# Refining a nanobody against a SinR family protein

The target is a SinR family protein, or possibly one domain of it. The nanobody's site spans a largely acidic helix, a neighbouring tryptophan-bearing strand with its loops, and the C-terminal helix.

Target sequence: MTVYSISYDLHDPGQDYEELHEEIKDFGAWWHHLESTWLVDTSSTASKIVDELSPHLDSNDELLVTRLSGSWASWGINDSGNDWLHEHL

Starting nanobody: EVQLVESGGGVVQPGGSLRLSCAASGFTISSYGMYWYRQAAGIERELIASIGHRGRTNYVDSVKGRFTISRDNSENTMYLQMNSLRAEDTGLYYCAALDASRWYSGGAKYWGQGTLVTVSS

The predicted pose of the binder on its target:
């Protein structure tokens, strides 16, 4: 299993992005402590994540999925958020 | 009171099968991601399988094709079907739950007490 960072810019404030969020949460054990960045621990691939999330995006939106190497540091993240990072990265 | 209780562990020969259950009480699993961890003696526990609240499954390579995670929301229970068991599968198996309805992954993370699986000839 691999940890991916999922980052996006969503440009349609009238768009309901709830399905995007629910699909991200379904990919695996997830981390969400930044407004537009999620981490997921999953057996999926970056290209499959993009393919399955893109139907929930508008043509103006941007999405990037990046595999993490495991080195990390944080500022301002609460204990449960940091615990997740220790466990999964 | 919130509780996760694992059951189904035991002693089995190599090549055998076991089915683990993780029964939840005090909450409904329908909005939760559910996880199986394994801990061998002297080693940190490792996440081996997960199932999302919408049913997406993940497996580590060492169990992929042999183990099947599933959930039955009507029975409020998660399962792990373990086939083709090997000596290296021996360990304490824990279930865990994370509430997918929360903004942060730091929502309530519940743990069971573990069920022991021993694979020996």
């Amino acid at each position: 299993m691999t940890v991916y960072s999922i980052s996006y810019d969503l440009h349609d404030p009238g768009q309901d992005y709830e399905e995007l969020h629910e699909e991200i949460k379904d990919f695996g054990a997830w981390w969400h402590h930044l407004e537009s960045t999620w981490l997921v621990d999953t057996s999926s691939t970056a290209s499959k994540i993009v393919d399955e999330l893109s139907p929930h995006l508008d043509s103006n939106d941007e999405l990037l999925v990046t595999r993490l190497s495991g080195s990390w540091a944080s500022w301002g993240i609460n204990d449960s958020g940091n615990d997740w990072l220790h466990e999964h990265l | 009171e919130v509780q996760l209780v694992e059951s189904g562990g035991g002693v089995v020969q190599p090549g055998g099968s076991l089915r683990l259950s993780c029964a939840a009480s005090g909450f409904t699993i329908s909005s939760y991601g559910m996880y199986w961890y394994r801990q061998a003696a002297g080693i940190e526990r490792e996440l081996i399988a997960s199932i999302g609240h919408r049913g997406r499954t993940n497996y580590v390579d060492s169990v992929k094709g042999r183990f099947t995670i599933s959930r039955d929301n009507s029975e409020n229970t998660m399962y792990l079907q373990m086939n083709s068991l090997r000596a290296e599968d021996t360990g304490l198996y824990y279930c865990a739950a994370l509430d997918a309805s929360r903004w942060y992954s730091g929502g309530a993370k519940y743990w069971g007490q573990g069920t022991l699986v021993t694979v020996s000839s």

Numbering is sequential along each chain and follows no antibody scheme. The structures and every effect on binding come from computational prediction, not measurement.

At the start, the binder's CDR2 faces target E19, E22, E23 and D26, while CDR3 runs past target K25 and along W30 to H33. The framework adds contacts with target M1 and E87. Each trial makes one swap in the parent sequence, meaning the best design so far.

## Trial 1: R54H

R54H, in CDR2, weakens predicted binding. The arginine forms salt bridges with target E19 and E23 and lies against E22, whereas histidine keeps only the packing and backbone hydrogen bond with D26. A shorter, mostly neutral side chain probably cannot serve this acidic patch, and R54 stays.

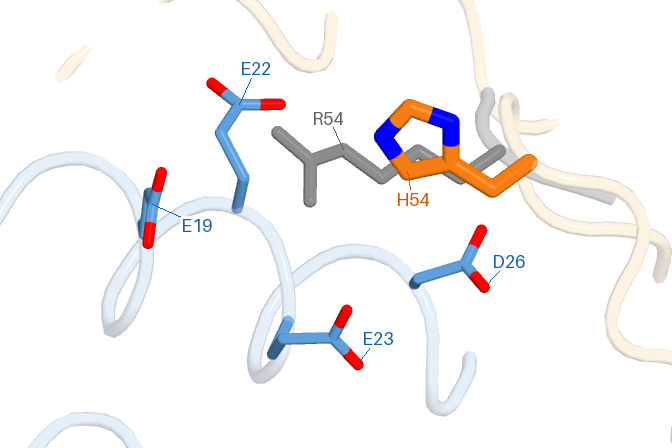
R54H beside target E19, E22, E23 and D26, with the old side chain gray, the new one orange and target residues blue. Here and below, any dashes link polar atoms that lie close in one sampled model; the text counts only contacts that most of the models share.

## Trial 2: G52Y

With G52Y, also in CDR2, predicted binding is much weaker. The glycine only grazes target D26, and the variant cannot be placed reliably, so there are no new contacts to read. A bulky ring likely has no room here. The swap is dropped.

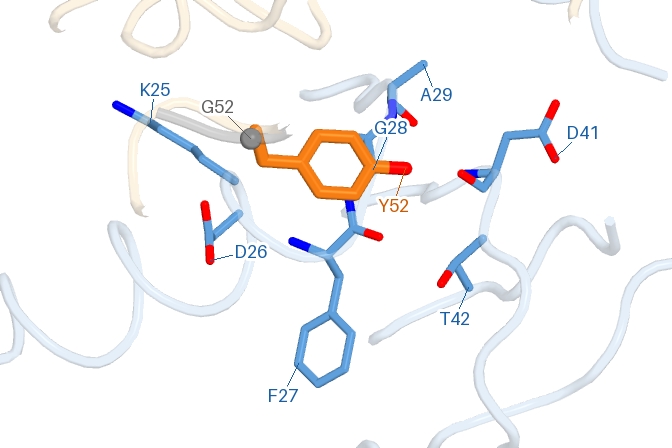
G52Y laid onto the earlier design's pose, with target K25 to A29, D41 and T42.

## Trial 3: Y104L

The CDR3 swap Y104L leaves predicted binding about the same. Tyrosine rests against target H33, while leucine merely brushes W30, H32 and H33. The ring's packing seems dispensable in this setting, but leucine offers no advantage, so Y104 remains.

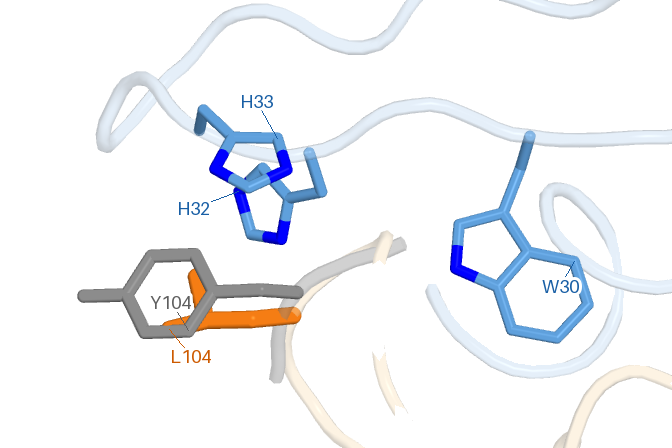
Y104L with target W30, H32 and H33.

## Trial 4: H53N

H53N, in CDR2, is expected to give a weaker binder. Histidine hydrogen-bonds to target E22, lies against K25 and D26, and makes a backbone hydrogen bond with D26. Asparagine scarcely reaches D26, and binder G55 loses its own bond to that residue. The ring appears to span this part of the helix better than a small amide, and it is kept.

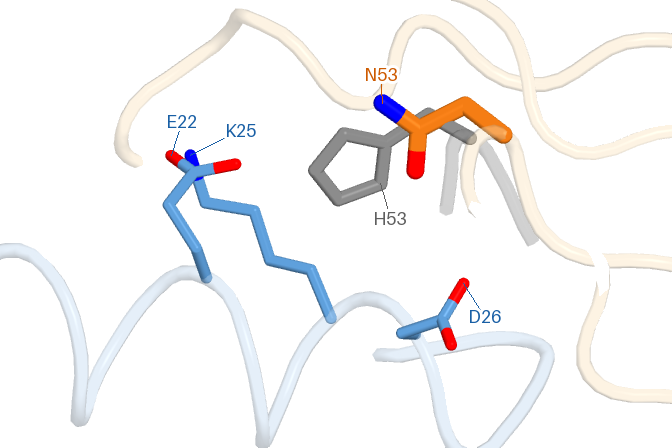
H53N with target E22, K25 and D26.

## Trial 5: W103L

Predicted binding is much stronger with W103L in CDR3. Tryptophan engages only target H32, through packing and a backbone hydrogen bond. Leucine preserves both and also nestles against target H21 and W38. Nearby, binder S105 gains a main-chain hydrogen bond with target H32 and contact with H33. The smaller side chain plausibly lets the loop settle closer, and this variant becomes the parent sequence.

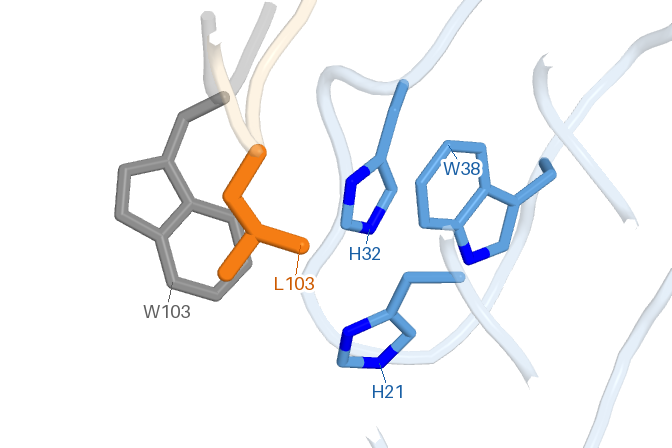
W103L with target H21, H32 and W38.

## Trial 6: S105I

S105I, further along CDR3, makes predicted binding weaker. Isoleucine retains the main-chain bond to target H32 and the contact with H33, but gives up serine's packing against W30. Framework Y37 also loses its hydrogen bond to target E87. A branched side chain may fit poorly so close to the strand, and serine stays.

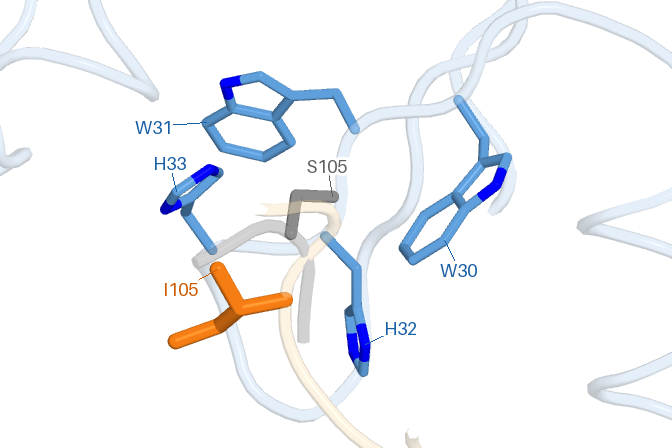
S105I with target W30, W31, H32 and H33.

## Trial 7: R102L

The CDR3 variant R102L is expected to be a stronger binder. Either residue makes just a backbone hydrogen bond with target K25, so the local contacts do not explain the gain. Elsewhere, binder Y37 meets target H88, and binder Y104 and G106 engage target H33. Against that, binder Y37 loses its hydrogen bond to target E87, binder R56 its salt bridge to target E23, and binder S105 its contact with target H33. L102 is carried forward alongside L103.

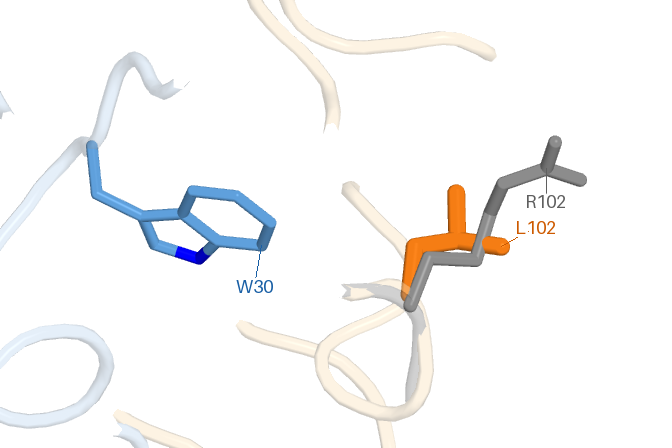
R102L with target W30.

## Trial 8: S101R

S101R, in CDR3, makes little difference to predicted binding. Serine and arginine alike only skim target K25, suggesting that this position contributes little directly. Binder R56 gains salt bridges with target E23 and D26 without any net benefit, and the parent sequence stands.

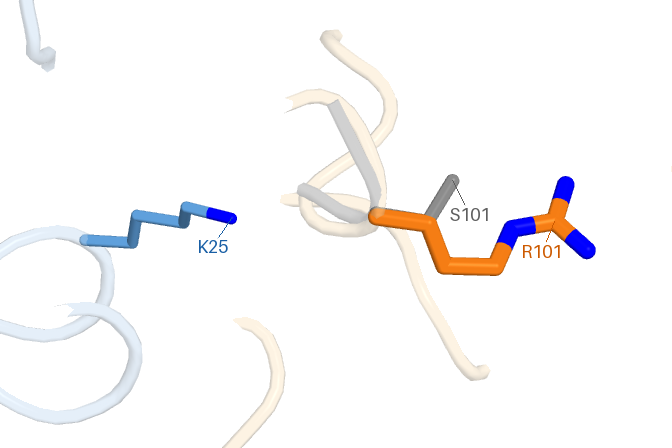
S101R with target K25.

## Trial 9: G106D

Predicted binding holds about level with G106D in CDR3. Glycine's backbone hydrogen bond to target H33 gives way to glancing contacts with H33, N78 and S80. Binder Y104 comes away from target H33 and E35, while binder S105 gains a hydrogen bond to the backbone of target H32. These changes may offset one another, and G106 is retained.

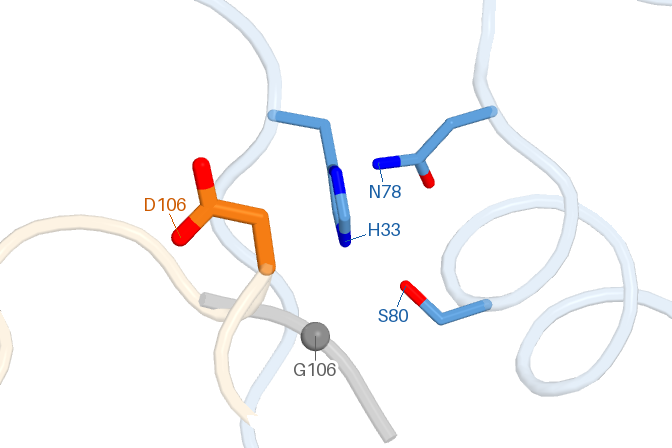
G106D with target H33, N78 and S80, the old binder laid onto the new pose.

## Trial 10: Y104H

Y104H is expected to make a much weaker binder. In the current parent sequence, this CDR3 tyrosine lies across target H32, H33 and E35. Histidine hardly meets H32 and H33, and binder S105 loses its packing against target W30 and its backbone bond to H33.

Leucine was tolerated here with little contact, though in an earlier parent sequence. The tyrosine may have grown more important since, or a polar imidazole may unsettle the loop in a way leucine does not. Y104 stays.

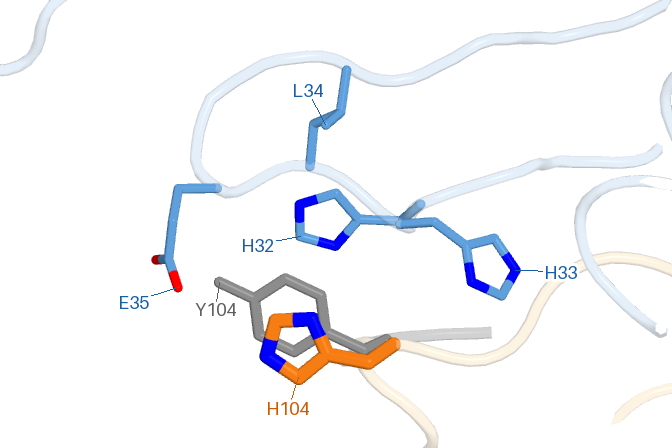
Y104H with target H32, H33, L34 and E35.

## Trial 11: L98W

L98W, near the base of CDR3, weakens predicted binding. Leucine sits against target W30, whereas tryptophan contacts target W84 instead, and binder G55 loses its backbone bond to target D26. Leaving W30 looks like a poor trade, perhaps forced by the indole's size. The swap is not kept.

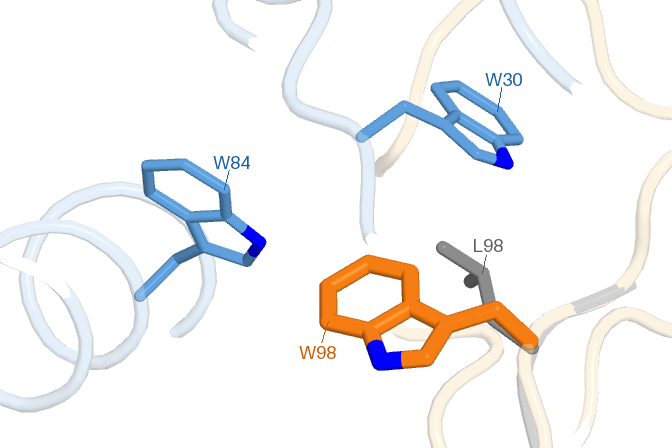
L98W with target W30 and W84.

## Trial 12: L98Q

With L98Q, predicted binding is stronger. Glutamine keeps leucine's packing against target W30 and adds hydrogen bonds to that residue, including its backbone. A slender side chain with an amide tip can satisfy polar groups that leucine cannot, which probably outweighs the loss of the backbone bond from binder S105 to target H33. Q98 joins the parent sequence.

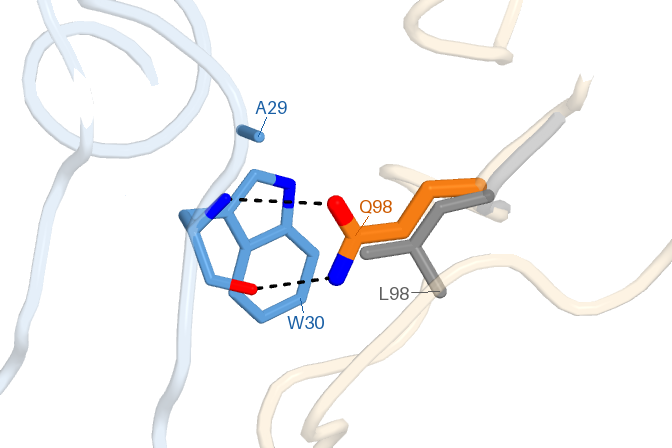
L98Q with target A29 and W30.

## Trial 13: L102R

L102R restores the original arginine, and predicted binding is essentially unchanged. The backbone hydrogen bond to target K25 persists either way. Leucine's earlier advantage does not reappear with Q98 present, so it may depend on context. The parent sequence keeps L102.

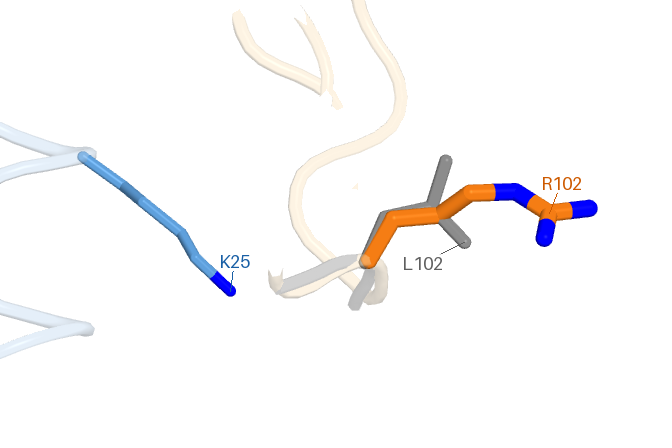
L102R with target K25.

## Trial 14: G55K

G55K, in CDR2, is expected to bind about as well as the parent sequence. Glycine's backbone bond to target D26 disappears, and lysine makes only marginal contact there. That bond seems expendable, and the added positive charge finds no salt bridge despite the acidic helix nearby. G55 remains.

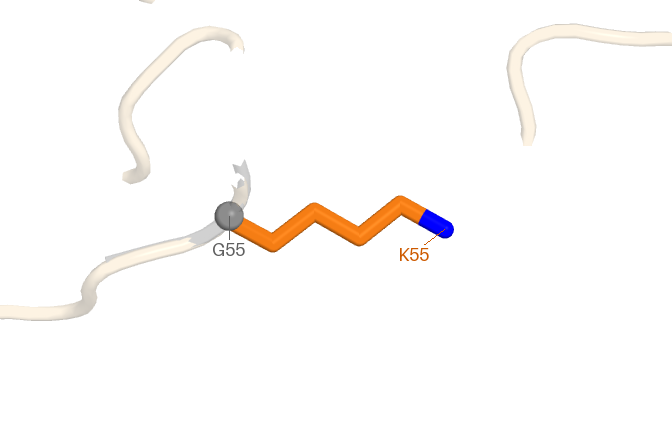
G55K, with no target residue close enough to be drawn.

## Trial 15: S50R

Predicted binding is much weaker with S50R in CDR2. Serine sits at the edge of contact with target M1, G28 and A29. Arginine presses against G28 and hydrogen-bonds to the target backbone at K25, D26 and G28. However, framework Y37 loses its hold on target H88, and framework R45 its salt bridge with target E87. Making room for arginine may lever the framework off the C-terminal helix. Serine is kept.

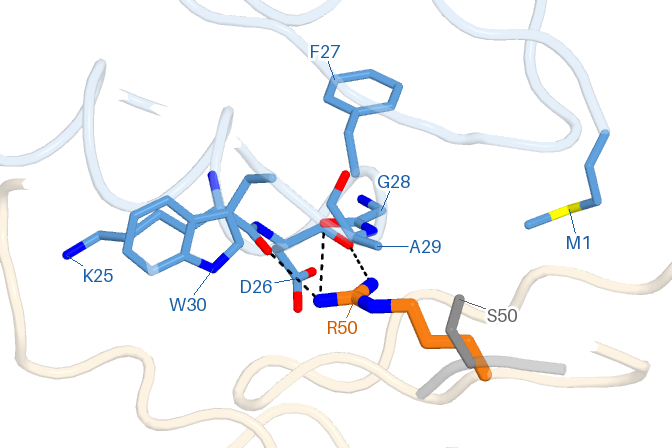
S50R with target M1 and K25 to W30.

## Trial 16: L103M

L103M, in CDR3, has no appreciable effect on predicted binding. Methionine reproduces leucine's packing against target H21, H32 and W38, along with the backbone bond to H32. That is reasonable for a hydrophobic side chain of similar volume, and leucine stays.

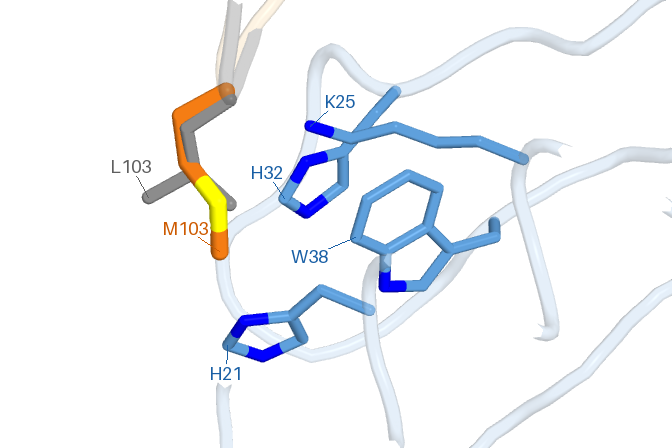
L103M with target H21, K25, H32 and W38.

## Trial 17: L103D

With L103D, predicted binding stays about the same. Aspartate gives up leucine's packing but keeps the backbone bond to target H32, hydrogen-bonds to H21 and forms a salt bridge with K25, while coming near the like-charged E22. Polar contacts apparently can replace hydrophobic ones here, so the earlier gain over tryptophan may reflect size and access to H21. The parent sequence is unchanged.

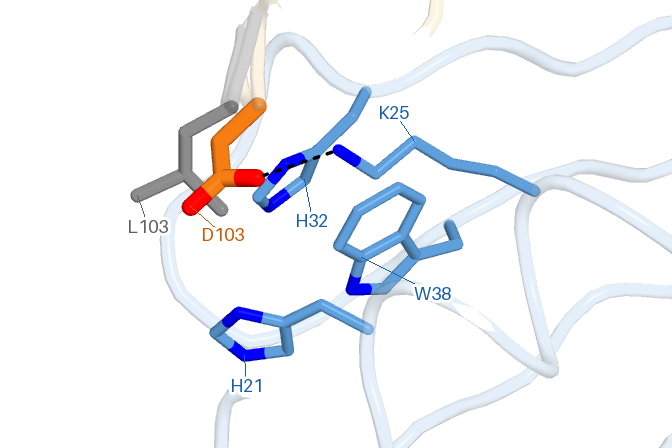
L103D with target H21, K25, H32 and W38.

## The resulting design

The best design carries L98Q, R102L and W103L, all in CDR3. Its predicted binding is much stronger than that of the starting nanobody, and its interface is modelled with confidence.

Final sequence: EVQLVESGGGVVQPGGSLRLSCAASGFTISSYGMYWYRQAAGIERELIASIGHRGRTNYVDSVKGRFTISRDNSENTMYLQMNSLRAEDTGLYYCAAQDASLLYSGGAKYWGQGTLVTVSS

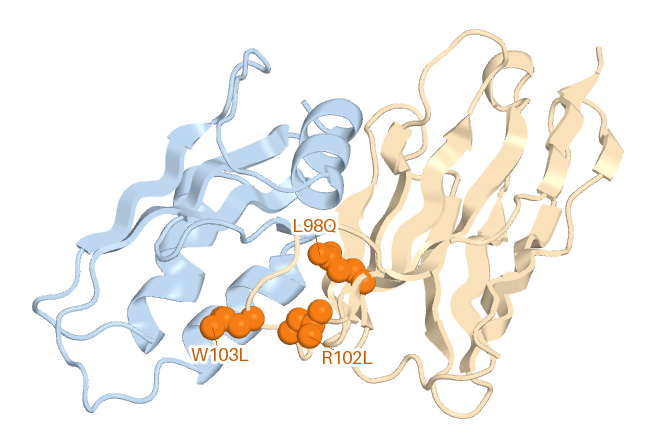
The whole final complex, with the target pale blue, the binder pale orange and the side chains that differ from the start as orange spheres.

## What this target wants from a binder

At the acidic helix, the predictions favor a long, positive arginine at binder position 54, reaching target E19 and E23, and histidine at 53, bonding to target E22. Binder R56 and N58 and framework Y37, R45 and L47 extend the modelled interface, although no swap tests them directly.

In CDR3, they favor glutamine at 98 to pack and hydrogen-bond with target W30, and a side chain smaller than tryptophan at 103 that reaches target H21. Leucine, methionine and aspartate serve about equally there. Tyrosine suits binder position 104, with leucine tolerated in the starting design, while 102 makes a backbone bond and shows no consistent side-chain preference.

The predictions disfavor bulk at binder positions 50, 52 and 105, tryptophan at 98, asparagine at 53, and histidine at 54 or 104. Extra positive charge at 55 or 101 brings no predicted benefit, and new local bonds seem a poor bargain when they cost the framework its contacts with the target's C-terminal helix.